Minibinder designs against the polymerase nucleotidyl transferase domain-containing protein from Pyrodictium

Target sequence: MGYTDLVGVTGGLAYNPYKASDIDIVVYGAHADRVYQLLVKLRREGITTPYRGVGHSWSSSDIELNRALNKERVLIGYINGFEYNVKLVPCTKPAPCIPFKTVNTRVKVRGVVRHVSPYTVPAVYKLELYKPLTLGTKSYTWVYLFSHRLRYTEILEGMAVEAKGVLEEFEGLVRLVPDHSGYVKPLYRPSSS

Starting binder: MKKIYYPMNADDKLYAIPDDDSDTFLPLEGVDEKEIDEYLKKGYFVIIEKEGDKYTVKKRKLN

The two are predicted to dock like this:
């Protein structure tokens, strides 16, 4: 019995009672912002504590990233000694997938992260590039950084990173997806205090 | 000759990232990290200009 029910969470809450020490929660629907703010409050009140672990398949760059994020992140942490993680999925209706097409399977860029939807699944950021990215005749000074992985949520506003992943395009929108064989490596973390 | 760098921090140390494909990071001394932090938080790029032995922090807007 390694689970804890989070009071006040509604909608599509799910947990896995077969994990002896982990609490895995998914929250579906329009409650994402409210749940996030609750997690922030619980951390500020000391009810949860920062994560200190390492995910199973994380690359060394992702380990560095998560160490830089753990001080402030709230979607992963500990409550009463149990590790927890929370995925916030705001979309309650099936929506057509945007048909992004792969244009390069291995792209590495450096830039500064700006928030769009940093704590949801999917997580979405603008990555403002140090060097423009060229695709055919077009040049891009920024791309989306896009992920379904919890380890890429809560990347800090204004954090400089090196990101590697699959480059995808749809109607002039370009996104970089690090989820498989890619990474996000921290380069510069602004002081939070 | 002016060269452009980008700031990097790791383990309480500050470095300059070259504006090229190099992975050789130079120690960065004589700049105010608080200035870098403020610019980044306000939505600017931060570049480091090197002229001789002197580093200067500059802000830029992406547009």
């Amino acid at each position: 019995m390694g689970y804890t029910d989070l009071v006040g969470v509604t909608g599509g809450l799910a947990y896995n009672p077969y994990k002896a020490s982990d609490i895995d929660i998914v929250v579906y629907g329009a409650h994402a912002d409210r749940v996030y703010q609750l997690l922030v409050k619980l951390r500020r009140e000391g009810i949860t504590t920062p994560y200190r672990g390492v995910g199973h398949s994380w690359s060394s760059s992702d380990i560095e990233l998560n160490r830089a994020l753990n001080k402030e992140r709230v979607l992963i942490g500990y409550i009463n000694g149990f590790e927890y993680n929370v995925k916030l999925v705001p979309c309650t209706k099936p929506a057509p997938c945007i048909p992004f097409k792969t244009v390069n399977t291995r792209v590495k860029v450096r830039g500064v992260v700006r928030h769009v939807s940093p704590y949801t699944v999917p997580a979405v950021y603008k990555l403002e590039l140090y060097k423009p990215l060229t695709l055919g005749t077009k040049s891009y000074t920024w791309v989306y950084l896009f992920s379904h992985r919890l380890r890429y949520t809560e990347i800090l506003e204004g954090m400089a990173v090196e990101a590697k992943g699959v480059l995808e395009e749809f109607e002039g929108l370009v996104r970089l997806v690090p989820d498989h064989s890619g990474y996000v490596k921290p380069l510069y973390r602004p002081s939070s205090s | 000759m002016k060269k452009i760098y980008y700031p990097m921090n790791a383990d309480d140390k500050l470095y300059a990232i070259p504006d090229d494909d190099s992975d050789t990071f130079l120690p960065l001394e004589g700049v105010d990290e608080k200035e870098i932090d403020e610019y980044l938080k306000k939505g600017y790029f931060v570049i480091i200009e090197k002229e001789g032995d002197k580093y200067t922090v500059k802000k830029r807007k992406l547009n």

Binding was never measured; all structures and effects described here were computed.

Design 1. Mutating the binder's aspartate 37 to threonine and lysine 41 to aspartate was predicted to destabilize the complex greatly. Both residues, in the binder's first helix, had hydrogen-bonded to the backbone of target Ser191, and Asp37 also to target Tyr188. The variant found no reliable binding position, perhaps because these polar anchors were disturbed.

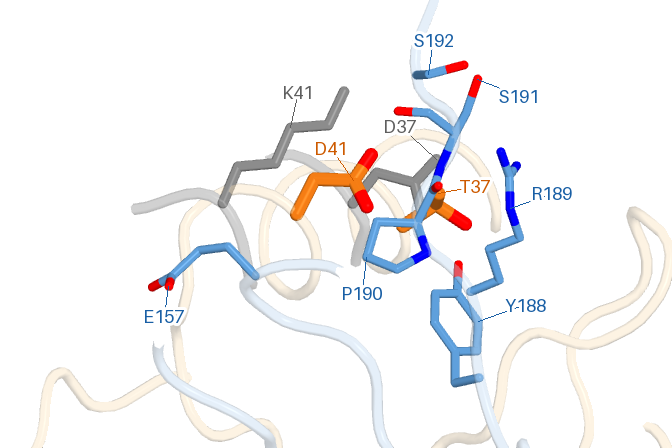
Aspartate 37 to threonine and lysine 41 to aspartate near target Tyr188 and Ser191, with old side chains gray, new ones orange and target residues blue. In every panel, a dashed line is a polar contact in that particular model; the text goes by what most predictions agree on, which may be fewer bonds.

Design 2. With methionine 8 to leucine, aspartate 19 to serine and isoleucine 36 to serine, the parent sequence remained by far the better predicted binder. Met8, on the first strand, had rested against target Leu187, and helical Ile36 against target Tyr188, while Asp19 only grazed the target. Serine offers little to an aromatic ring, which may partly explain the uncertain placement.

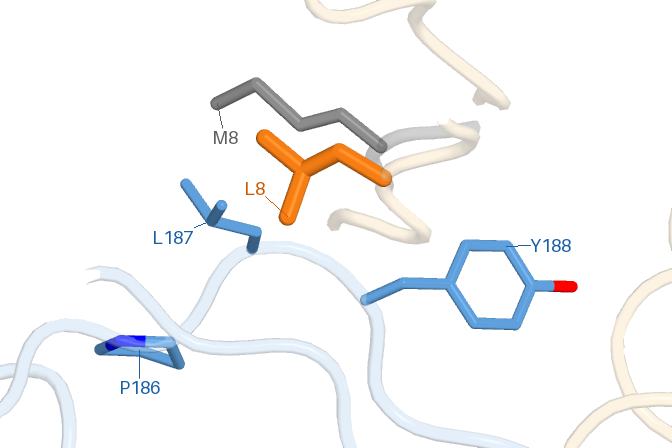
Methionine 8 to leucine beside target Leu187 and Tyr188.

Design 3. For asparagine 9 to leucine, aspartate 37 to glutamate and phenylalanine 45 to glutamine, binding was expected to fall sharply. Asn9 had paired backbone to backbone with target Leu187, and Phe45, on the third strand, had lain against target Val112, Glu128 and Leu129. No dependable complex emerged; a polar glutamine on that partly hydrophobic patch was one plausible cause.

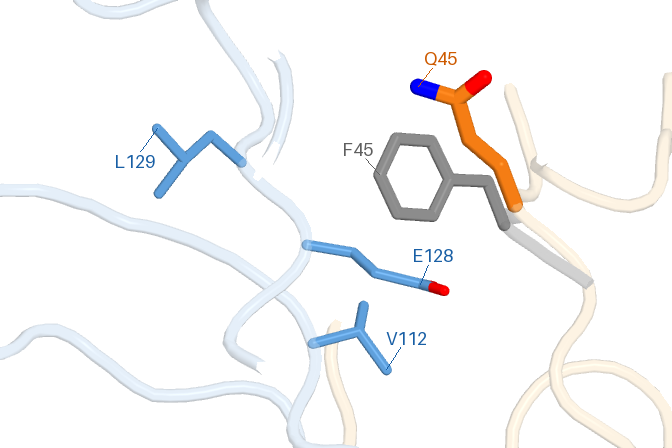
Phenylalanine 45 to glutamine near target Val112, Glu128 and Leu129.

Design 4. Changing glutamate 33 to methionine, aspartate 37 to glutamate and lysine 41 to glutamate strongly destabilized the modelled complex, leaving its arrangement unresolved. Glu33 had only brushed target Tyr188. Glutamate at 37 kept the charge but added length, possibly misaligning the hydrogen bonds to target Tyr188 and Ser191.

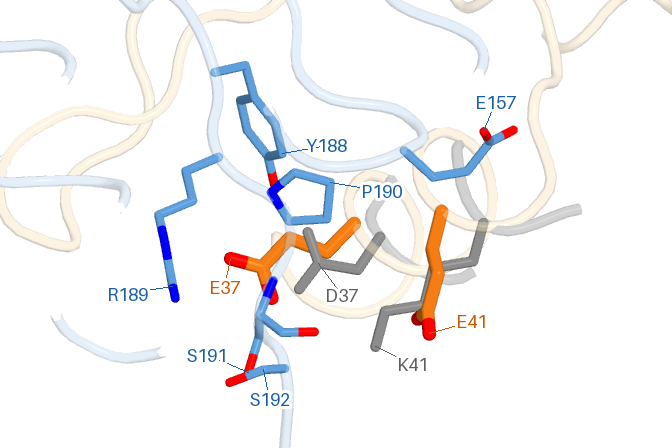
Aspartate 37 and lysine 41 to glutamate near target Tyr188 and Ser191.

Design 5. With glutamate 33 to leucine and leucine 40 to alanine, the parent sequence was far outperformed as a predicted binder. Leu33 now packed against target Tyr188. Ala40, in the same helix, kept leucine's contacts with target Tyr188 and Pro190 but gave up Val112 and Arg114. The binder shifted, and its backbone pairing moved from Asn9 with target Leu187 to Pro7 with target Tyr188. The smaller side chain may have let the helix settle better, though neither mutation was tested alone. This became the parent sequence.

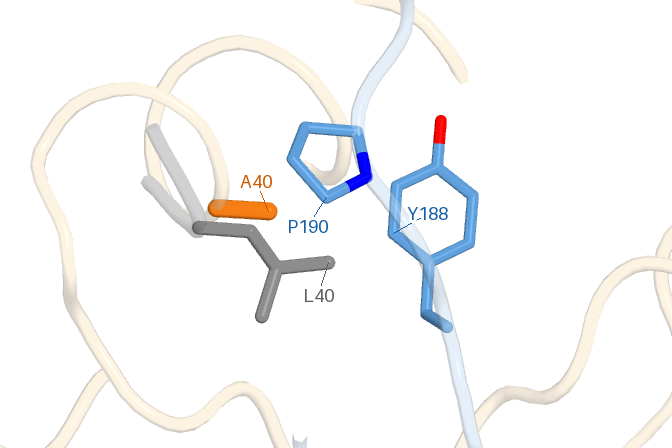
Leucine 40 to alanine beside target Tyr188 and Pro190.

Design 6. For proline 7 to aspartate and phenylalanine 45 to leucine, the model expected a steep drop in binding and offered no trustworthy complex. Pro7 had packed against target Tyr188, and Phe45 had spread across a patch including target Val112, Tyr130 and Leu187. Placing a charge against the Tyr188 ring may have been costly.

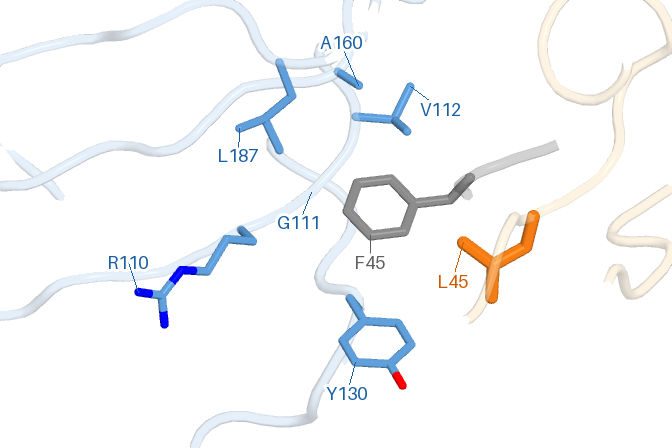
Phenylalanine 45 to leucine near target Val112, Tyr130 and Leu187.

Design 7. Mutating asparagine 9 to tyrosine and aspartate 23 to tryptophan was predicted to leave the complex much less stable, with no settled orientation. Asn9 had hydrogen-bonded to the backbone of target Arg189, and Asp23, in a loop, had formed salt bridges with target Lys108 and Lys164. Tryptophan could not supply that charge pairing, and both rings may have been too bulky.

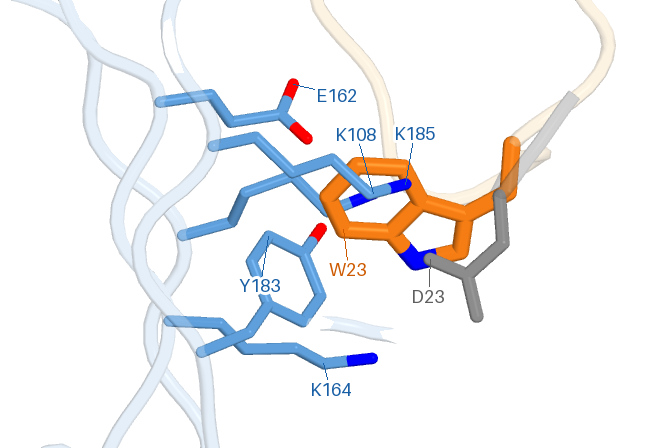
Aspartate 23 to tryptophan near target Lys108 and Lys164.

Design 8. After isoleucine 4 to serine, asparagine 9 to histidine and leucine 14 to glutamine, the parent sequence was still much the stronger predicted binder. Ile4 had hardly reached target Tyr130, but Asn9 and second-strand Leu14 had both leaned on target Tyr188. The variant could not be placed reliably, possibly because glutamine covered that ring poorly.

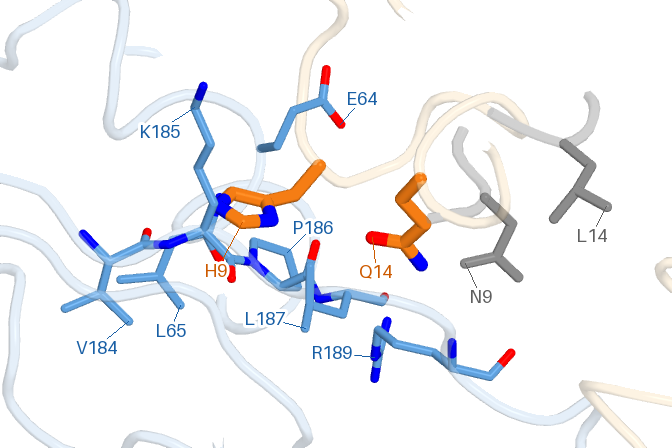
Asparagine 9 to histidine and leucine 14 to glutamine near target Leu187 and Arg189.

Design 9. For asparagine 9 to leucine, aspartate 37 to leucine and phenylalanine 45 to glutamine, predicted binding fell heavily. Leucine could not reproduce the side-chain hydrogen bonds from Asp37 to target Tyr188 and Ser191, while glutamine brought a polar group to target Val112 and Leu187. Either mismatch could explain the lack of a credible complex.

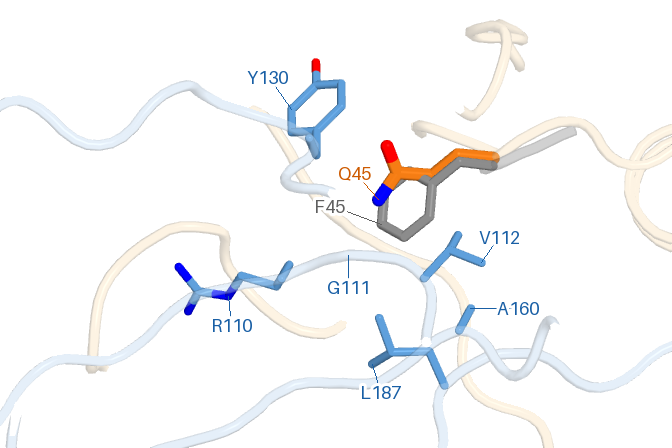
Phenylalanine 45 to glutamine near target Arg110, Val112 and Leu187.

Design 10. Changing proline 7 to lysine, alanine 10 to isoleucine and phenylalanine 45 to leucine severely destabilized the computed complex, and its geometry was uncertain. Ala10 had been peripheral, near target Glu64. Both charges had now fared badly in place of Pro7 beside target Tyr188, but always alongside Leu45, so their effects could not be separated.

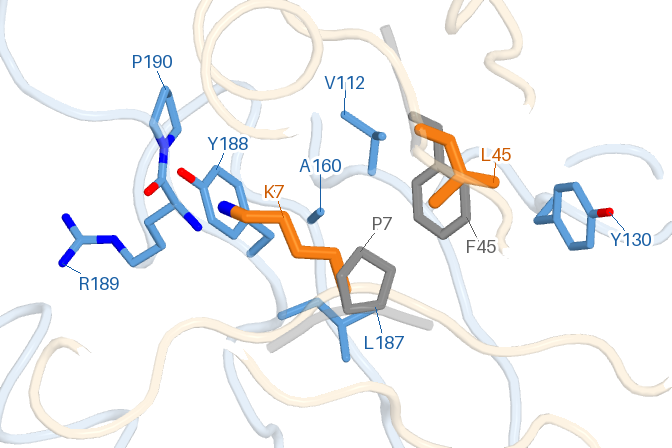
Phenylalanine 45 to leucine and proline 7 to lysine near target Val112 and Tyr188.

Design 11. Against methionine 8 to phenylalanine and alanine 40 to methionine, the parent sequence kept a wide lead in predicted binding. Met8 had packed against target Leu187, and Ala40 against target Tyr188 and Pro190. Both replacements were hydrophobic but larger, so crowding may explain why no convincing complex formed.

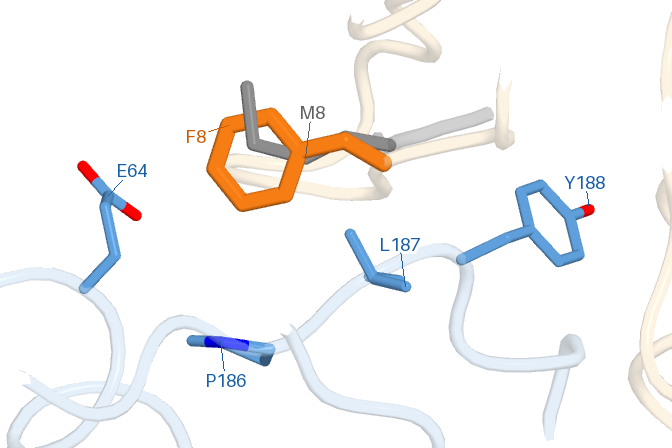
Methionine 8 to phenylalanine beside target Pro186 and Leu187.

Design 12. For leucine 33 to alanine, isoleucine 47 to leucine and asparagine 63 to glutamate, binding was expected to weaken greatly. Positions 33 and 47 lost their packing against target Tyr188 and Tyr130, respectively. The terminal Glu63 left target Glu128, perhaps repelled by its like charge, and only skimmed target Thr141. Backbone pairing reverted to Asn9 with target Leu187.

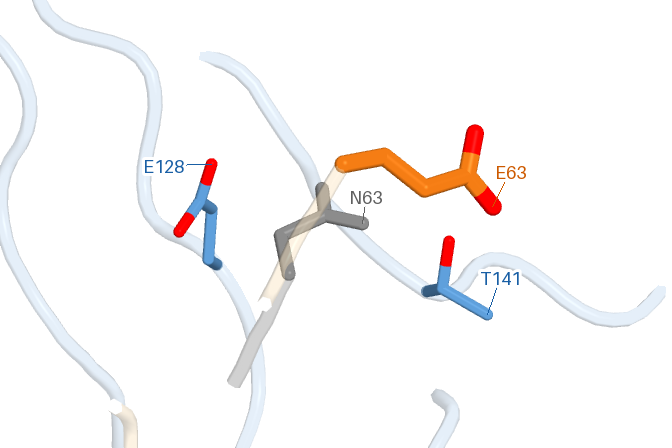
Asparagine 63 to glutamate near target Glu128 and Thr141.

Design 13. Mutating aspartate 20 to tyrosine and isoleucine 47 to asparagine was predicted to be highly destabilizing, and no binding position stood out. Asp20 had made a backbone hydrogen bond to target Arg110 from a loop, and Ile47 had packed against target Tyr130. Along with design 12, this suggested that Tyr130 suited isoleucine there, although the mutation was never isolated.

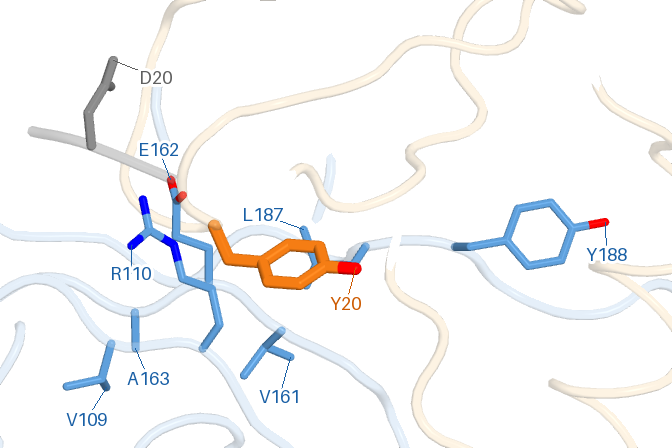
Aspartate 20 to tyrosine near target Arg110 and Glu162.

Design 14. With asparagine 9 to leucine, alanine 40 to valine and phenylalanine 45 to isoleucine, the parent sequence stayed far ahead as a predicted binder. Leu9 still touched target Tyr188 but lost the hydrogen bond to target Arg189, and Ile45 retained only target Tyr130. Val40 kept alanine's partners, yet Asp37 lost a hydrogen bond to target Ser191, possibly because the branched valine displaced the helix.

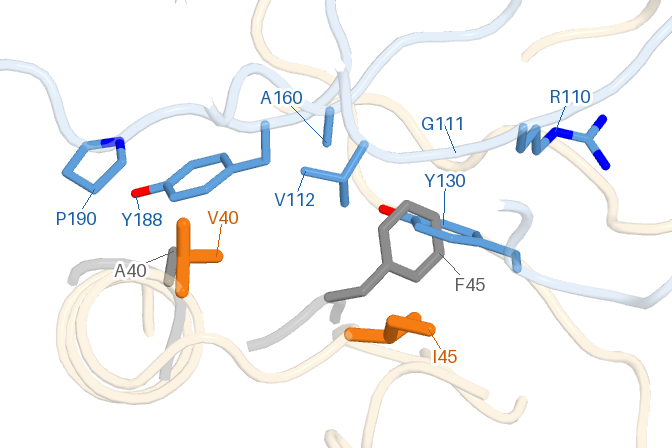
Phenylalanine 45 to isoleucine and alanine 40 to valine near target Tyr130, Tyr188 and Pro190.

Design 15. For phenylalanine 25 to arginine, leucine 33 to glutamate and phenylalanine 45 to isoleucine, the model expected binding to rise. Arg25, at a previously detached loop position, approached the like-charged target Lys185. Glu33 let go of target Tyr188, and Ile45 covered a smaller patch, target Glu128 and Tyr130. Elsewhere, pairing switched from Pro7 back to Asn9 with target Leu187, Ile17 packed against that same leucine, and Asp19 met target Lys131. The mutated residues' own contacts did not explain the gain, which may have come from this reseating. This became the parent sequence.

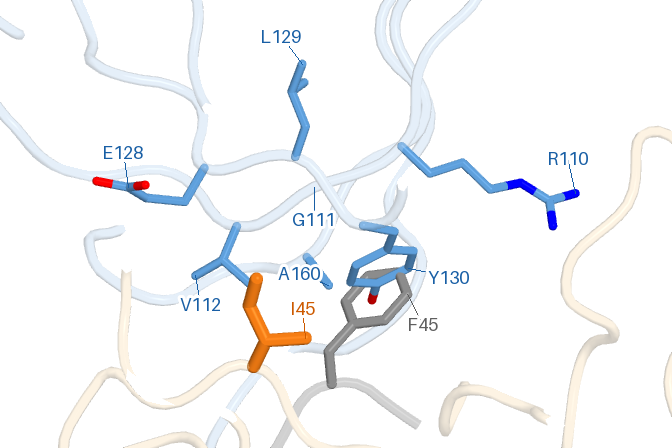
Phenylalanine 45 to isoleucine near target Glu128 and Tyr130.

Design 16. Changing methionine 8 and glycine 43 to aspartate destabilized the predicted complex. Asp8 traded packing against target Leu187 for a salt bridge with target Lys185, but also sat near the like-charged target Glu64. Loop position 43 lost its backbone hydrogen bond to target Arg114, and Asn9 and Ile17 left target Leu187. The salt bridge apparently did not repay these losses.

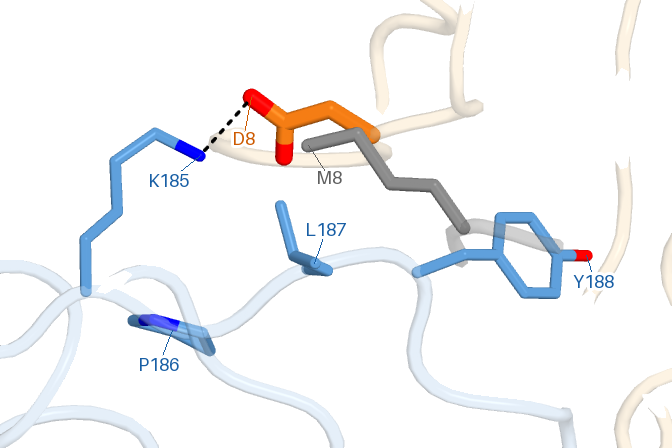
Methionine 8 to aspartate near target Lys185 and Leu187.

Design 17. With aspartate 37 to serine and alanine 40 to glycine, the parent sequence remained the better predicted binder. Ser37 still hydrogen-bonded to target Tyr188 and Ser191, but Gly40 lost its packing against target Tyr188 and scarcely reached target Pro190. Alanine's methyl group probably filled useful space, and glycine also tends to loosen helices.

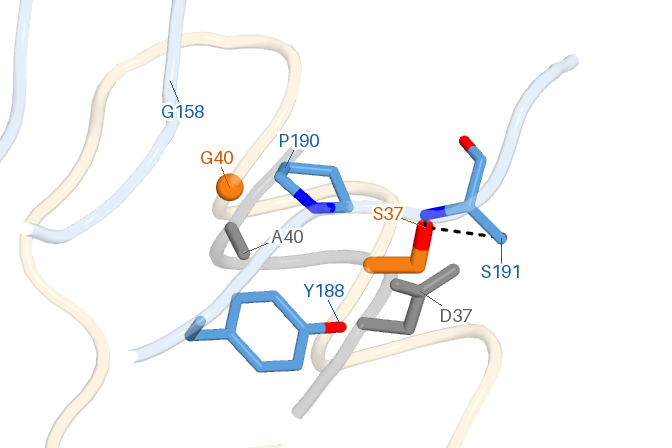
Aspartate 37 to serine and alanine 40 to glycine near target Tyr188, Pro190 and Ser191.

Design 18. For isoleucine 17 to glutamate and proline 18 to tryptophan, expected binding dropped sharply, with no well-defined complex. On the second strand, Ile17 had packed against target Leu187, and the Pro18 backbone had hydrogen-bonded to target Arg110. A charge against leucine, or a bulky ring replacing proline, could have disrupted this edge.

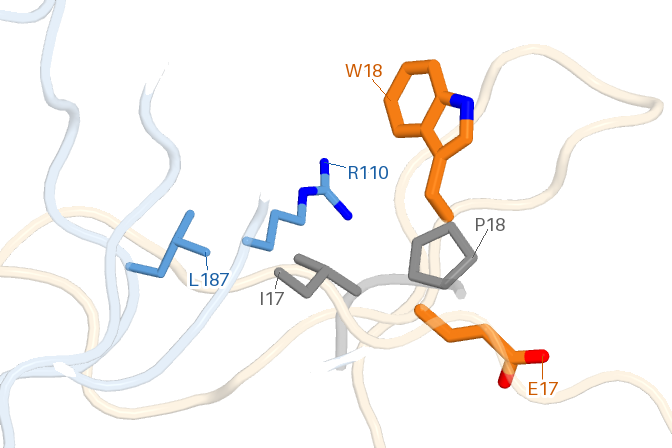
Proline 18 to tryptophan and isoleucine 17 to glutamate near target Arg110 and Leu187.

Design 15 was the best overall, with a confidently modelled interface and far better predicted binding than the start. It carried phenylalanine 25 to arginine, leucine 40 to alanine and phenylalanine 45 to isoleucine, with position 33 back at glutamate.

Final binder: MKKIYYPMNADDKLYAIPDDDSDTRLPLEGVDEKEIDEYAKKGYIVIIEKEGDKYTVKKRKLN

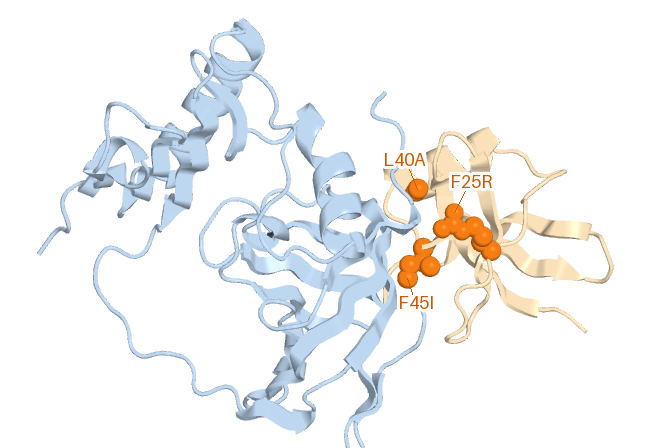
The final complex, with the target pale blue, the binder pale orange and side chains differing from the start as orange spheres.

Because mutations always came in groups, preferences at single positions remained inferences. The predictions favored a binder centered on target Leu187 to Ser191, with Asn9 pairing along the backbone, hydrophobic Met8 and Ile17 against Leu187, and Pro7, Leu14 and Ile36 around Tyr188. In the binder's helix they favored small, nonpolar alanine at 40 against target Tyr188 and Pro190, with Asp37 and Lys41 hydrogen-bonding to target Ser191. Isoleucine at 45 sufficed against target Glu128 and Tyr130, while backbone bonds from Pro18 and Ser22 to target Arg110, and from Gly43 to target Arg114, held the edges. The predictions argued against charges at binder positions 7, 8 and 17, replacing Asn9 or Asp37, glutamine or leucine at 45, and either glycine or added bulk at 40.